# Nanobody substitutions at an interface with ribonuclease H

The starting design was a 119-residue nanobody modelled against ribonuclease H. All structures and binding outcomes described here were computed, not measured.

Target sequence: MHKQVEIFTDGSCLGNPGPGGYGAILRYQQHEKTLSEGFFMTTNNRMELLAAIVALEALKFPCKITLTTDSQYVRQGITKWIHSWKKRQWRKADKSPVLNVDLWKRLDKAIERHEIEWHWVKGHAGHDENERCDELAKAAAQSPTKEDTGYLESQQDKT

Starting nanobody sequence: EVQLVESGGGVVQPGGSLRLSCAASGSTISGALMAWYRQAPGKQRELVALILPNGQIYSADSVKGRFTISRVNAKDTVYLQMNSLRPEDTALYYCYMYTWEGRRGNEYWGQGTLVTVSS

Folding the sequences together gives this model.
């Protein structure tokens, strides 16, 4: 029997692109763990993806997971785009590279061993945990400590 | 009420220097995250440099070593010293301020100052 874990995630980015951060809460029964990191140069979509990724990666064993997010970008990727991307070796229909492919591949790997029920919520619809994740993400964005190397590398080919 | 006014833009030859200034009114900058962004024609807006309230600085790799952000809190002014300018630095440069009171955050943008690097 797999442990049942609740995960709540949110991302934030100032200026977008700009300083950003993510917040995540992992809950098992009455125990909670929070995760948060801030990045000097990134995007909102990358922080929303990264929140889900790092929360899933923090689990040591396969779990039965309820993952709650208000991210439309994560929703669209998981429910609509990811099967086609994998079939096309992570290229869009016009053969251009999938945006944020580094994080999408990482998320795809992170979900493999878990049973995940995705809960797509409307942003800030009165969920205390989503508000806490938003606060964590914003606080991290206000005091960034890390570089988003995947984002920076994706921008170097445009100069 | 809160306003950011940039100045110091202009036309300069490659290899030249400019110093941009951004004066804030209606708020102090002492507790704020301050930054410079730029947007070239046909490109997306990008972060150039930021400075935290504690003075910690980040600069984009494309300008690292050439541009320096600084702040003078007593004057409510942030600066961007731009050296060794290149044609690809041509853009509209925006001042950005992010403030927060407890859990409430506010962002403010200036109207921009144009920098043109050409011979």
């Amino acid at each position: 029997m797999h442990k049942q874990v609740e995960i709540f995630t949110d991302g934030s980015c100032l200026g977008n692109p700009g300083p950003g951060g993510y917040g995540a809460i992992l809950r098992y029964q009455q125990h909670e763990k929070t995760l948060s990191e801030g990045f000097f140069m990134t995007t909102n979509n990358r922080m929303e993806l990264l929140a889900a990724i790092v929360a899933l990666e923090a689990l040591k064993f396969p779990c039965k997971i309820t993952l709650t997010t208000d991210s439309q970008y994560v929703r669209q990727g998981i429910t609509k785009w990811i099967h086609s991307w994998k079939k096309r070796q992570w290229r869009k229909a016009d053969k251009s590279p999938v945006l944020n492919v580094d994080l999408w591949k990482r998320l795809d790997k992170a979900i493999e061993r878990h049973e995940i029920e995705w809960h797509w919520v409307k942003g800030h619809a009165g969920h205390d945990e989503n508000e806490r994740c938003d606060e964590l993400a914003k606080a991290a964005a206000q005091s960034p400590t890390k570089e988003d190397t995947g984002y920076l590398e994706s921008q170097q080919d445009k100069t | 009420e809160v306003q950011l006014v940039e100045s110091g833009g202009g036309v300069v030859q490659p290899g030249g220097s400019l110093r941009l200034s951004c004066a804030a009114s209606g708020s102090t900058i002492s507790g704020a995250l301050m930054a410079w962004y730029r947007q070239a024609p046909g490109k997306q807006r990008e972060l150039v440099a930021l400075i935290l309230p504690n003075g910690q600085i980040y600069s984009a790799d494309s300008v690292k070593g050439r541009f320096t952000i600084s702040r003078v809190n007593a004057k409510d002014t942030v600066y961007l010293q731009m050296n060794s300018l290149r044609p690809e630095d041509t853009a509209l440069y925006y001042c950005y301020m992010y403030t927060w009171e407890g859990r409430r955050g506010n962002e403010y943008w200036g109207q921009g100052t144009l920098v043109t690097v050409s011979s």

Numbering is sequential along each chain rather than by an antibody scheme. The nanobody's framework residues Y37, R45 and W109 gathered around the target's L14–P17 loop, while its CDR2 covered target residues P19, F40, M41 and P144. Its CDR3 reached both that loop and a target helix bearing E135 and Q142. Each mutant was made from, and compared with, the best design so far, called the parent sequence.

Mutant 1. Y96P replaced a CDR3 tyrosine that lay against target L14 and G15 and hydrogen-bonded to the G15 backbone. Predicted affinity was about level, and the parent sequence was kept. Proline made no lasting contact, while binder L33 settled against target Q142, which may have offset the loss.

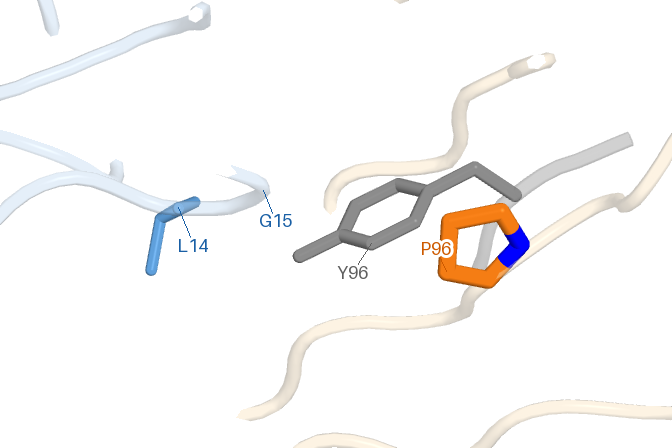
Y96P beside target L14 and G15, with the old side chain gray, the new one orange and target residues blue. Here and below, any dashes link polar atoms that lie close in one sampled model; some don't hold up in repeat predictions, and the text doesn't count them.

Mutant 2. W100S removed a CDR3 tryptophan that rested on target Q142 and hydrogen-bonded to it. The substitution greatly boosted predicted binding and was carried forward. Serine kept the hydrogen bond, binder L33 reached Q142, and binder R103 added a salt bridge to target E131. The bulky indole may have fitted poorly among its neighbours at this stage.

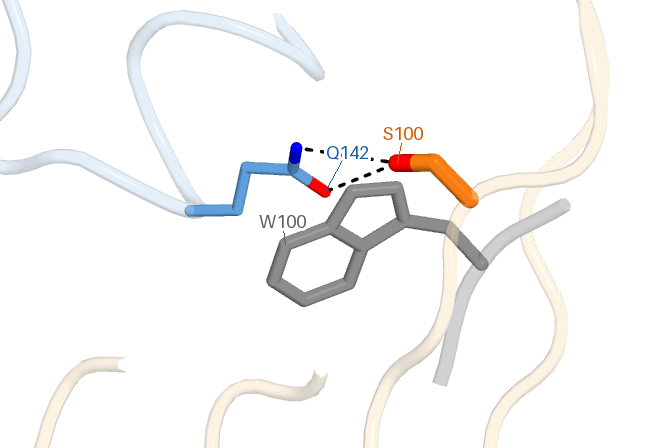
W100S beside target Q142.

Mutant 3. Y98Q and S100A altered two CDR3 residues: Y98, which touched target L14 and Q142, and S100, which hydrogen-bonded to Q142. The pair sharply weakened modelled binding and was discarded. No reliable binding pose emerged. Losing an aromatic surface and a hydrogen-bonding hydroxyl together plausibly loosened the grip around Q142.

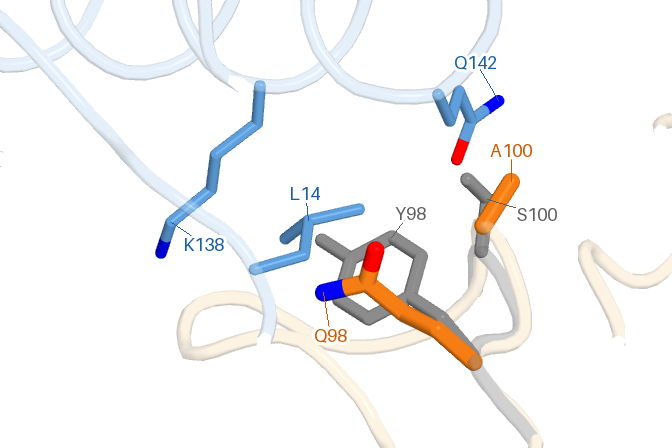
Y98Q and S100A superposed on the parent's pose, with target L14, K138 and Q142.

Mutant 4. Y58F changed a CDR2 residue lying on target F40 and M41, and R103Y replaced the CDR3 arginine paired with target E131 and E135. Predicted affinity fell, so the parent sequence stood. F58 preserved both contacts, whereas Y103 found no stable partner. The lost salt bridges were the likelier cause, although neither substitution was tested alone.

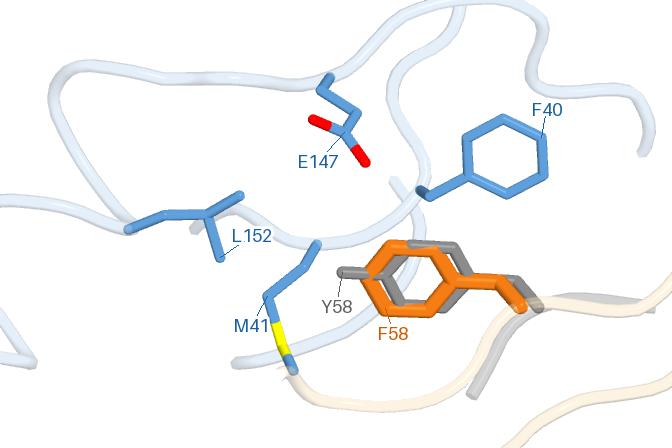
Y58F with target F40, M41, E147 and L152.

Mutant 5. Y96D, Y98W and S100E replaced the CDR3 residues contacting target L14 and G15, L14 and Q142, and Q142, respectively. Together they severely impaired computed binding and were dropped. The complex could not be modelled with confidence. Burying two new carboxylates may have been costly, particularly D96 near the nonpolar L14, but the individual effects could not be separated.

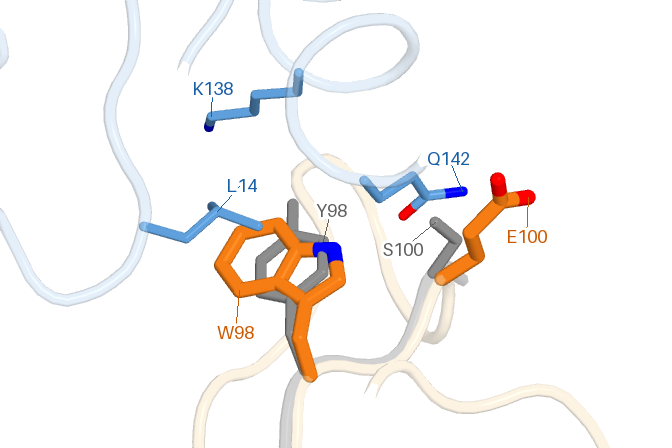
Y98W and S100E superposed on the parent's pose, with target L14, K138 and Q142.

Mutant 6. Q56R changed a CDR2 residue that only grazed target F40. In CDR3, Y98F removed the hydroxyl from the ring against target L14 and Q142, and S100W restored tryptophan in place of the serine bonded to Q142. The combination strengthened predicted binding and became the parent sequence. R56 stayed peripheral, but F98 added target K138, and W100 lay on K138 and A139 while bonding to Q142. Binder G31 and E107 gained hydrogen bonds to target Q142 and G15, respectively, and R103 lost its bridge to target E131. Since removing tryptophan had helped earlier, its value probably depended on context, with F98 perhaps allowing a better seat on the helix.

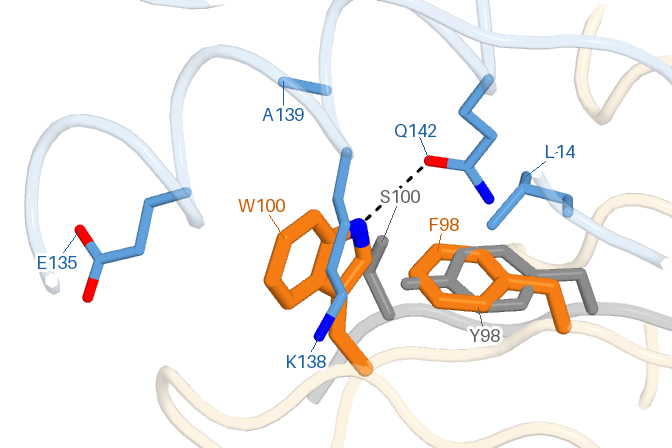
Y98F and S100W with target L14, E135, K138, A139 and Q142.

Mutant 7. L52F enlarged a CDR2 residue touching target P144, and E101V replaced a CDR3 residue with no persistent contact. Predicted affinity rose, and both were retained. F52 spanned target P19, Q142 and P144, while V101 remained unengaged. Binder W100 gained target E135, although binder L33 and Y58 lost their contacts with Q142 and F40, respectively. An aromatic ring suits proline surfaces, making F52 the likelier contributor, but removing the glutamate's charge may also have mattered.

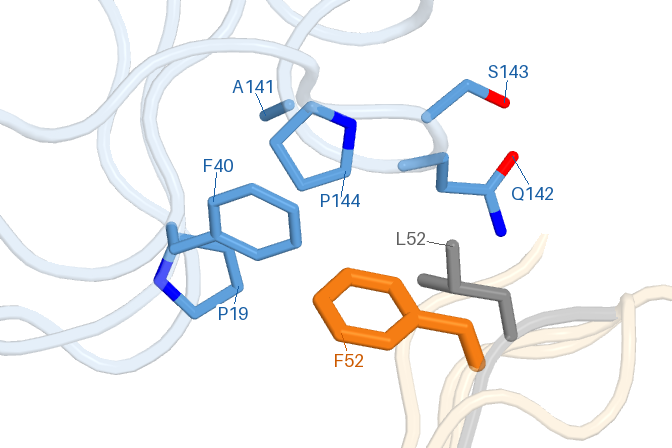
L52F with target P19, F40, Q142 and P144.

Mutant 8. L33T changed a CDR1 leucine that merely brushed target L14, P19 and Q142, and L50V shortened a CDR2 residue on P19. The pair improved modelled binding and was carried forward. T33 nestled against L14 and hydrogen-bonded to Q142, V50 kept P19, and binder Y58 regained target F40. Threonine appeared well matched to this mixed site, offering a methyl group to the leucine and a hydroxyl to the amide, though its effect was not isolated.

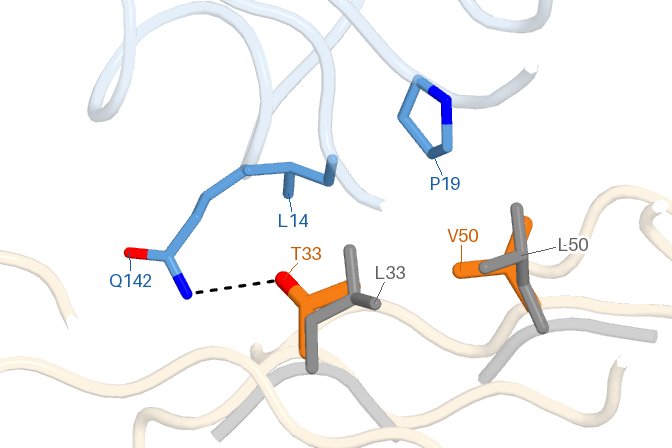
L33T and L50V with target L14, P19 and Q142.

Mutant 9. N54T replaced a CDR2 asparagine in marginal contact with target S143. It left predicted binding essentially as it was and was not adopted. T54 made no consistent contact, suggesting that this edge position contributed little.

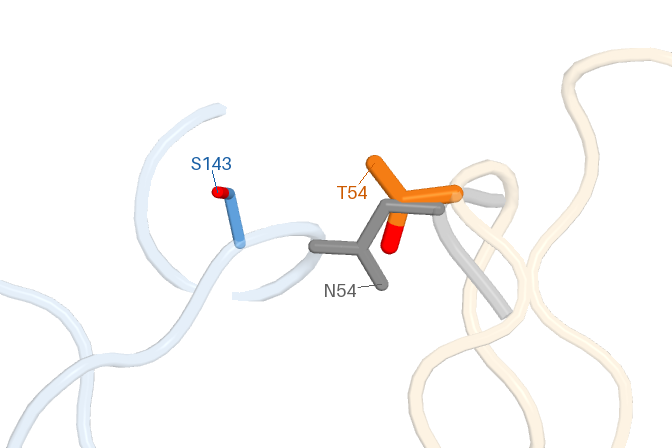
N54T beside target S143.

Mutant 10. V50M and F52S changed the CDR2 residues on target P19, with F52 also covering F40, Q142 and P144. Y96W enlarged the CDR3 residue at target L14 and G15. Predicted affinity dropped steeply, and the parent sequence was kept. M50 reached P144 as well as P19, but S52 only skimmed Q142 and S143, and W96 no longer engaged G15. Binder E107 gained L14, while binder T33, Y37 and R56 each lost a contact. Because proline had been tolerated at 96, the missing G15 bond seemed a less likely cause than the loss of the F52 ring or crowding by the larger residues.

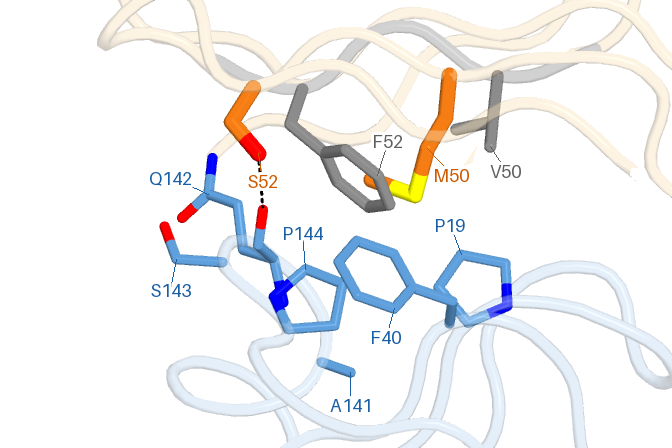
F52S and V50M with target P19, F40, Q142, S143 and P144.

Mutant 11. F98W enlarged the CDR3 ring lying against target L14, K138 and Q142. It did not appreciably alter computed binding and was not retained. W98 held the same partners, binder R103 and R104 formed salt bridges with target E131, and binder E107 lost its bond to target G15. The site appeared to accept either ring, suggesting that W98 alone did not explain mutant 5.

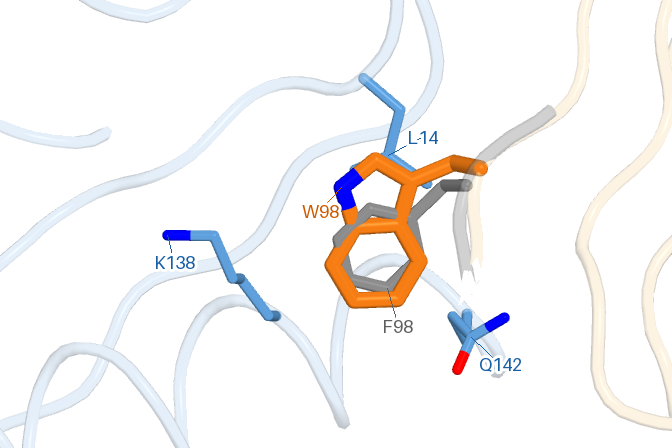
F98W with target L14, K138 and Q142.

Mutant 12. R56N shortened a CDR2 arginine that by now rested on target F40. Predicted binding stayed about the same, and R56 was kept. N56 had no regular partner, so the F40 contact seemed dispensable and the arginine an unlikely source of the gain in mutant 6.

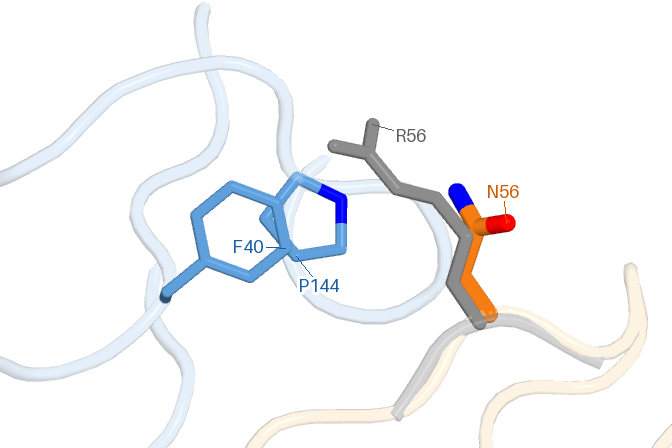
R56N with target F40 and P144.

Mutant 13. F98M replaced the CDR3 ring at target L14, K138 and Q142, and E107Y replaced the CDR3 glutamate bonded to the target's G15 backbone. Predicted affinity showed a large loss, and neither was kept. No credible pose was obtained. Mutant 11 had tolerated losing the E107 bond, so flexible methionine may have been a poor stand-in for a flat ring, or Y107 may have crowded the loop.

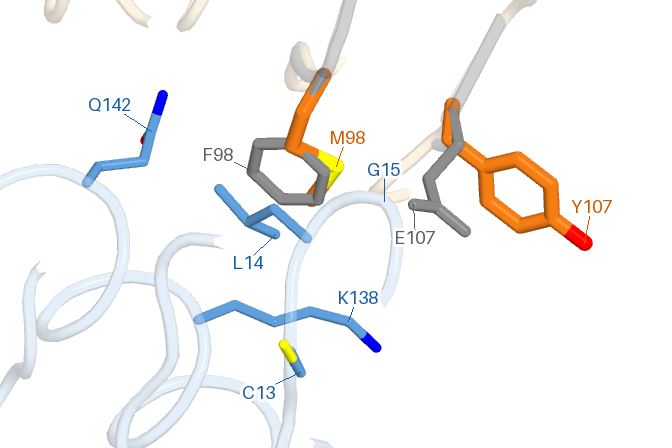
F98M and E107Y superposed on the parent's pose, with target L14, G15, K138 and Q142.

Mutant 14. R103K exchanged the CDR3 arginine that lay against target E135 and formed a salt bridge with it. The substitution had little effect on modelled binding, and the parent sequence stood. K103 preserved both interactions. Taken with mutant 4, this suggested that positive charge mattered more than which side chain supplied it.

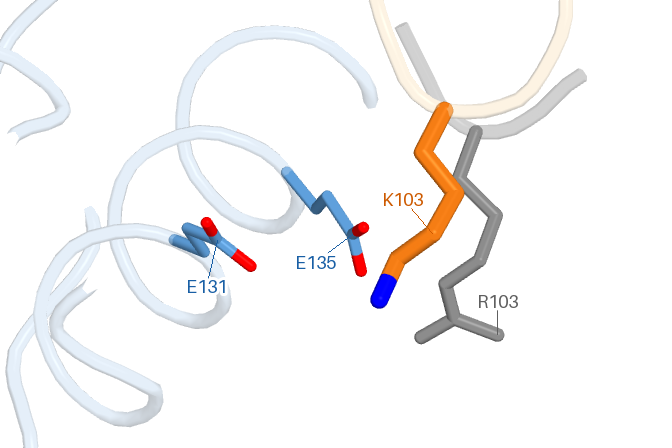
R103K with target E131 and E135.

Mutant 15. T33I replaced the CDR1 threonine that touched target L14 and bonded to Q142, and F98Y returned a hydroxyl to the CDR3 ring at L14, K138 and Q142. The pair markedly weakened predicted binding and was discarded. I33 touched only Q142, without a hydrogen bond, and Y98 lost K138. Binder G31 and P53 lost Q142, and W100 shifted from target A139 toward Q142, as in the starting design. Both substitutions may have disturbed the close fit around this glutamine.

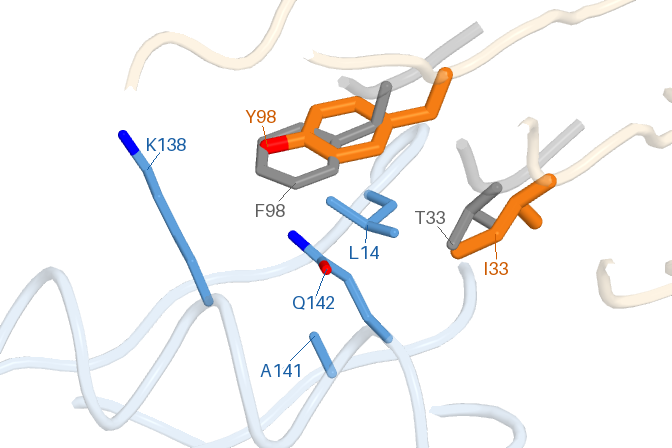
F98Y and T33I with target L14, K138, A141 and Q142.

The best design overall was mutant 8, which had a confidently modelled interface and was predicted to bind far better than the start. It carried L33T, L50V, L52F, Q56R, Y98F and E101V, with W100 restored.

Final nanobody sequence: EVQLVESGGGVVQPGGSLRLSCAASGSTISGATMAWYRQAPGKQRELVAVIFPNGRIYSADSVKGRFTISRVNAKDTVYLQMNSLRPEDTALYYCYMFTWVGRRGNEYWGQGTLVTVSS

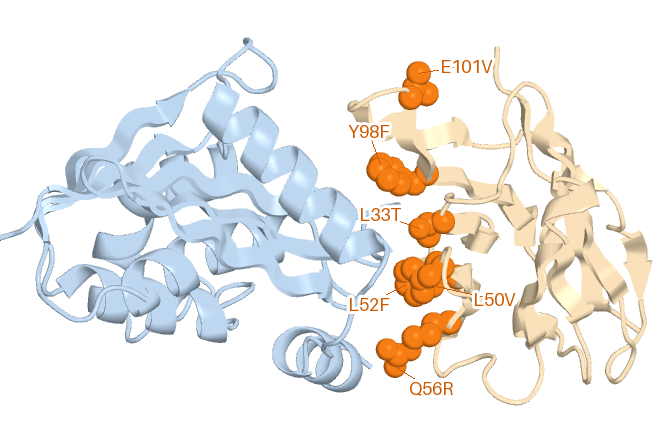
The final complex, with the target pale blue, the binder pale orange and side chains that differ from the start as orange spheres.

The predictions favored a binder that surrounded target Q142, with hydrogen bonds from T33, W100 and the G31 backbone, and packing from F52, P53 and F98. They favored phenylalanine or tryptophan at 98 against target L14 and K138, and an aromatic ring at 52 over target P19 and P144. Position 33 suited a small hydroxyl-bearing residue, and 103 a positive charge facing target E135. At 100, serine was preferred beside Y98, while tryptophan fitted well beside F98. Binder Y37, R45 and W109 held the target's L14–P17 loop, and L47 and Y58 covered M41, although only Y58 among these was varied. Positions 54 and 56 tolerated the changes tried. The predictions argued against a nonaromatic residue at 98, serine at 52, isoleucine at 33 with tyrosine at 98, acidic residues at 96 and 100, and loss of the charge at 103, though each warning came from combined substitutions.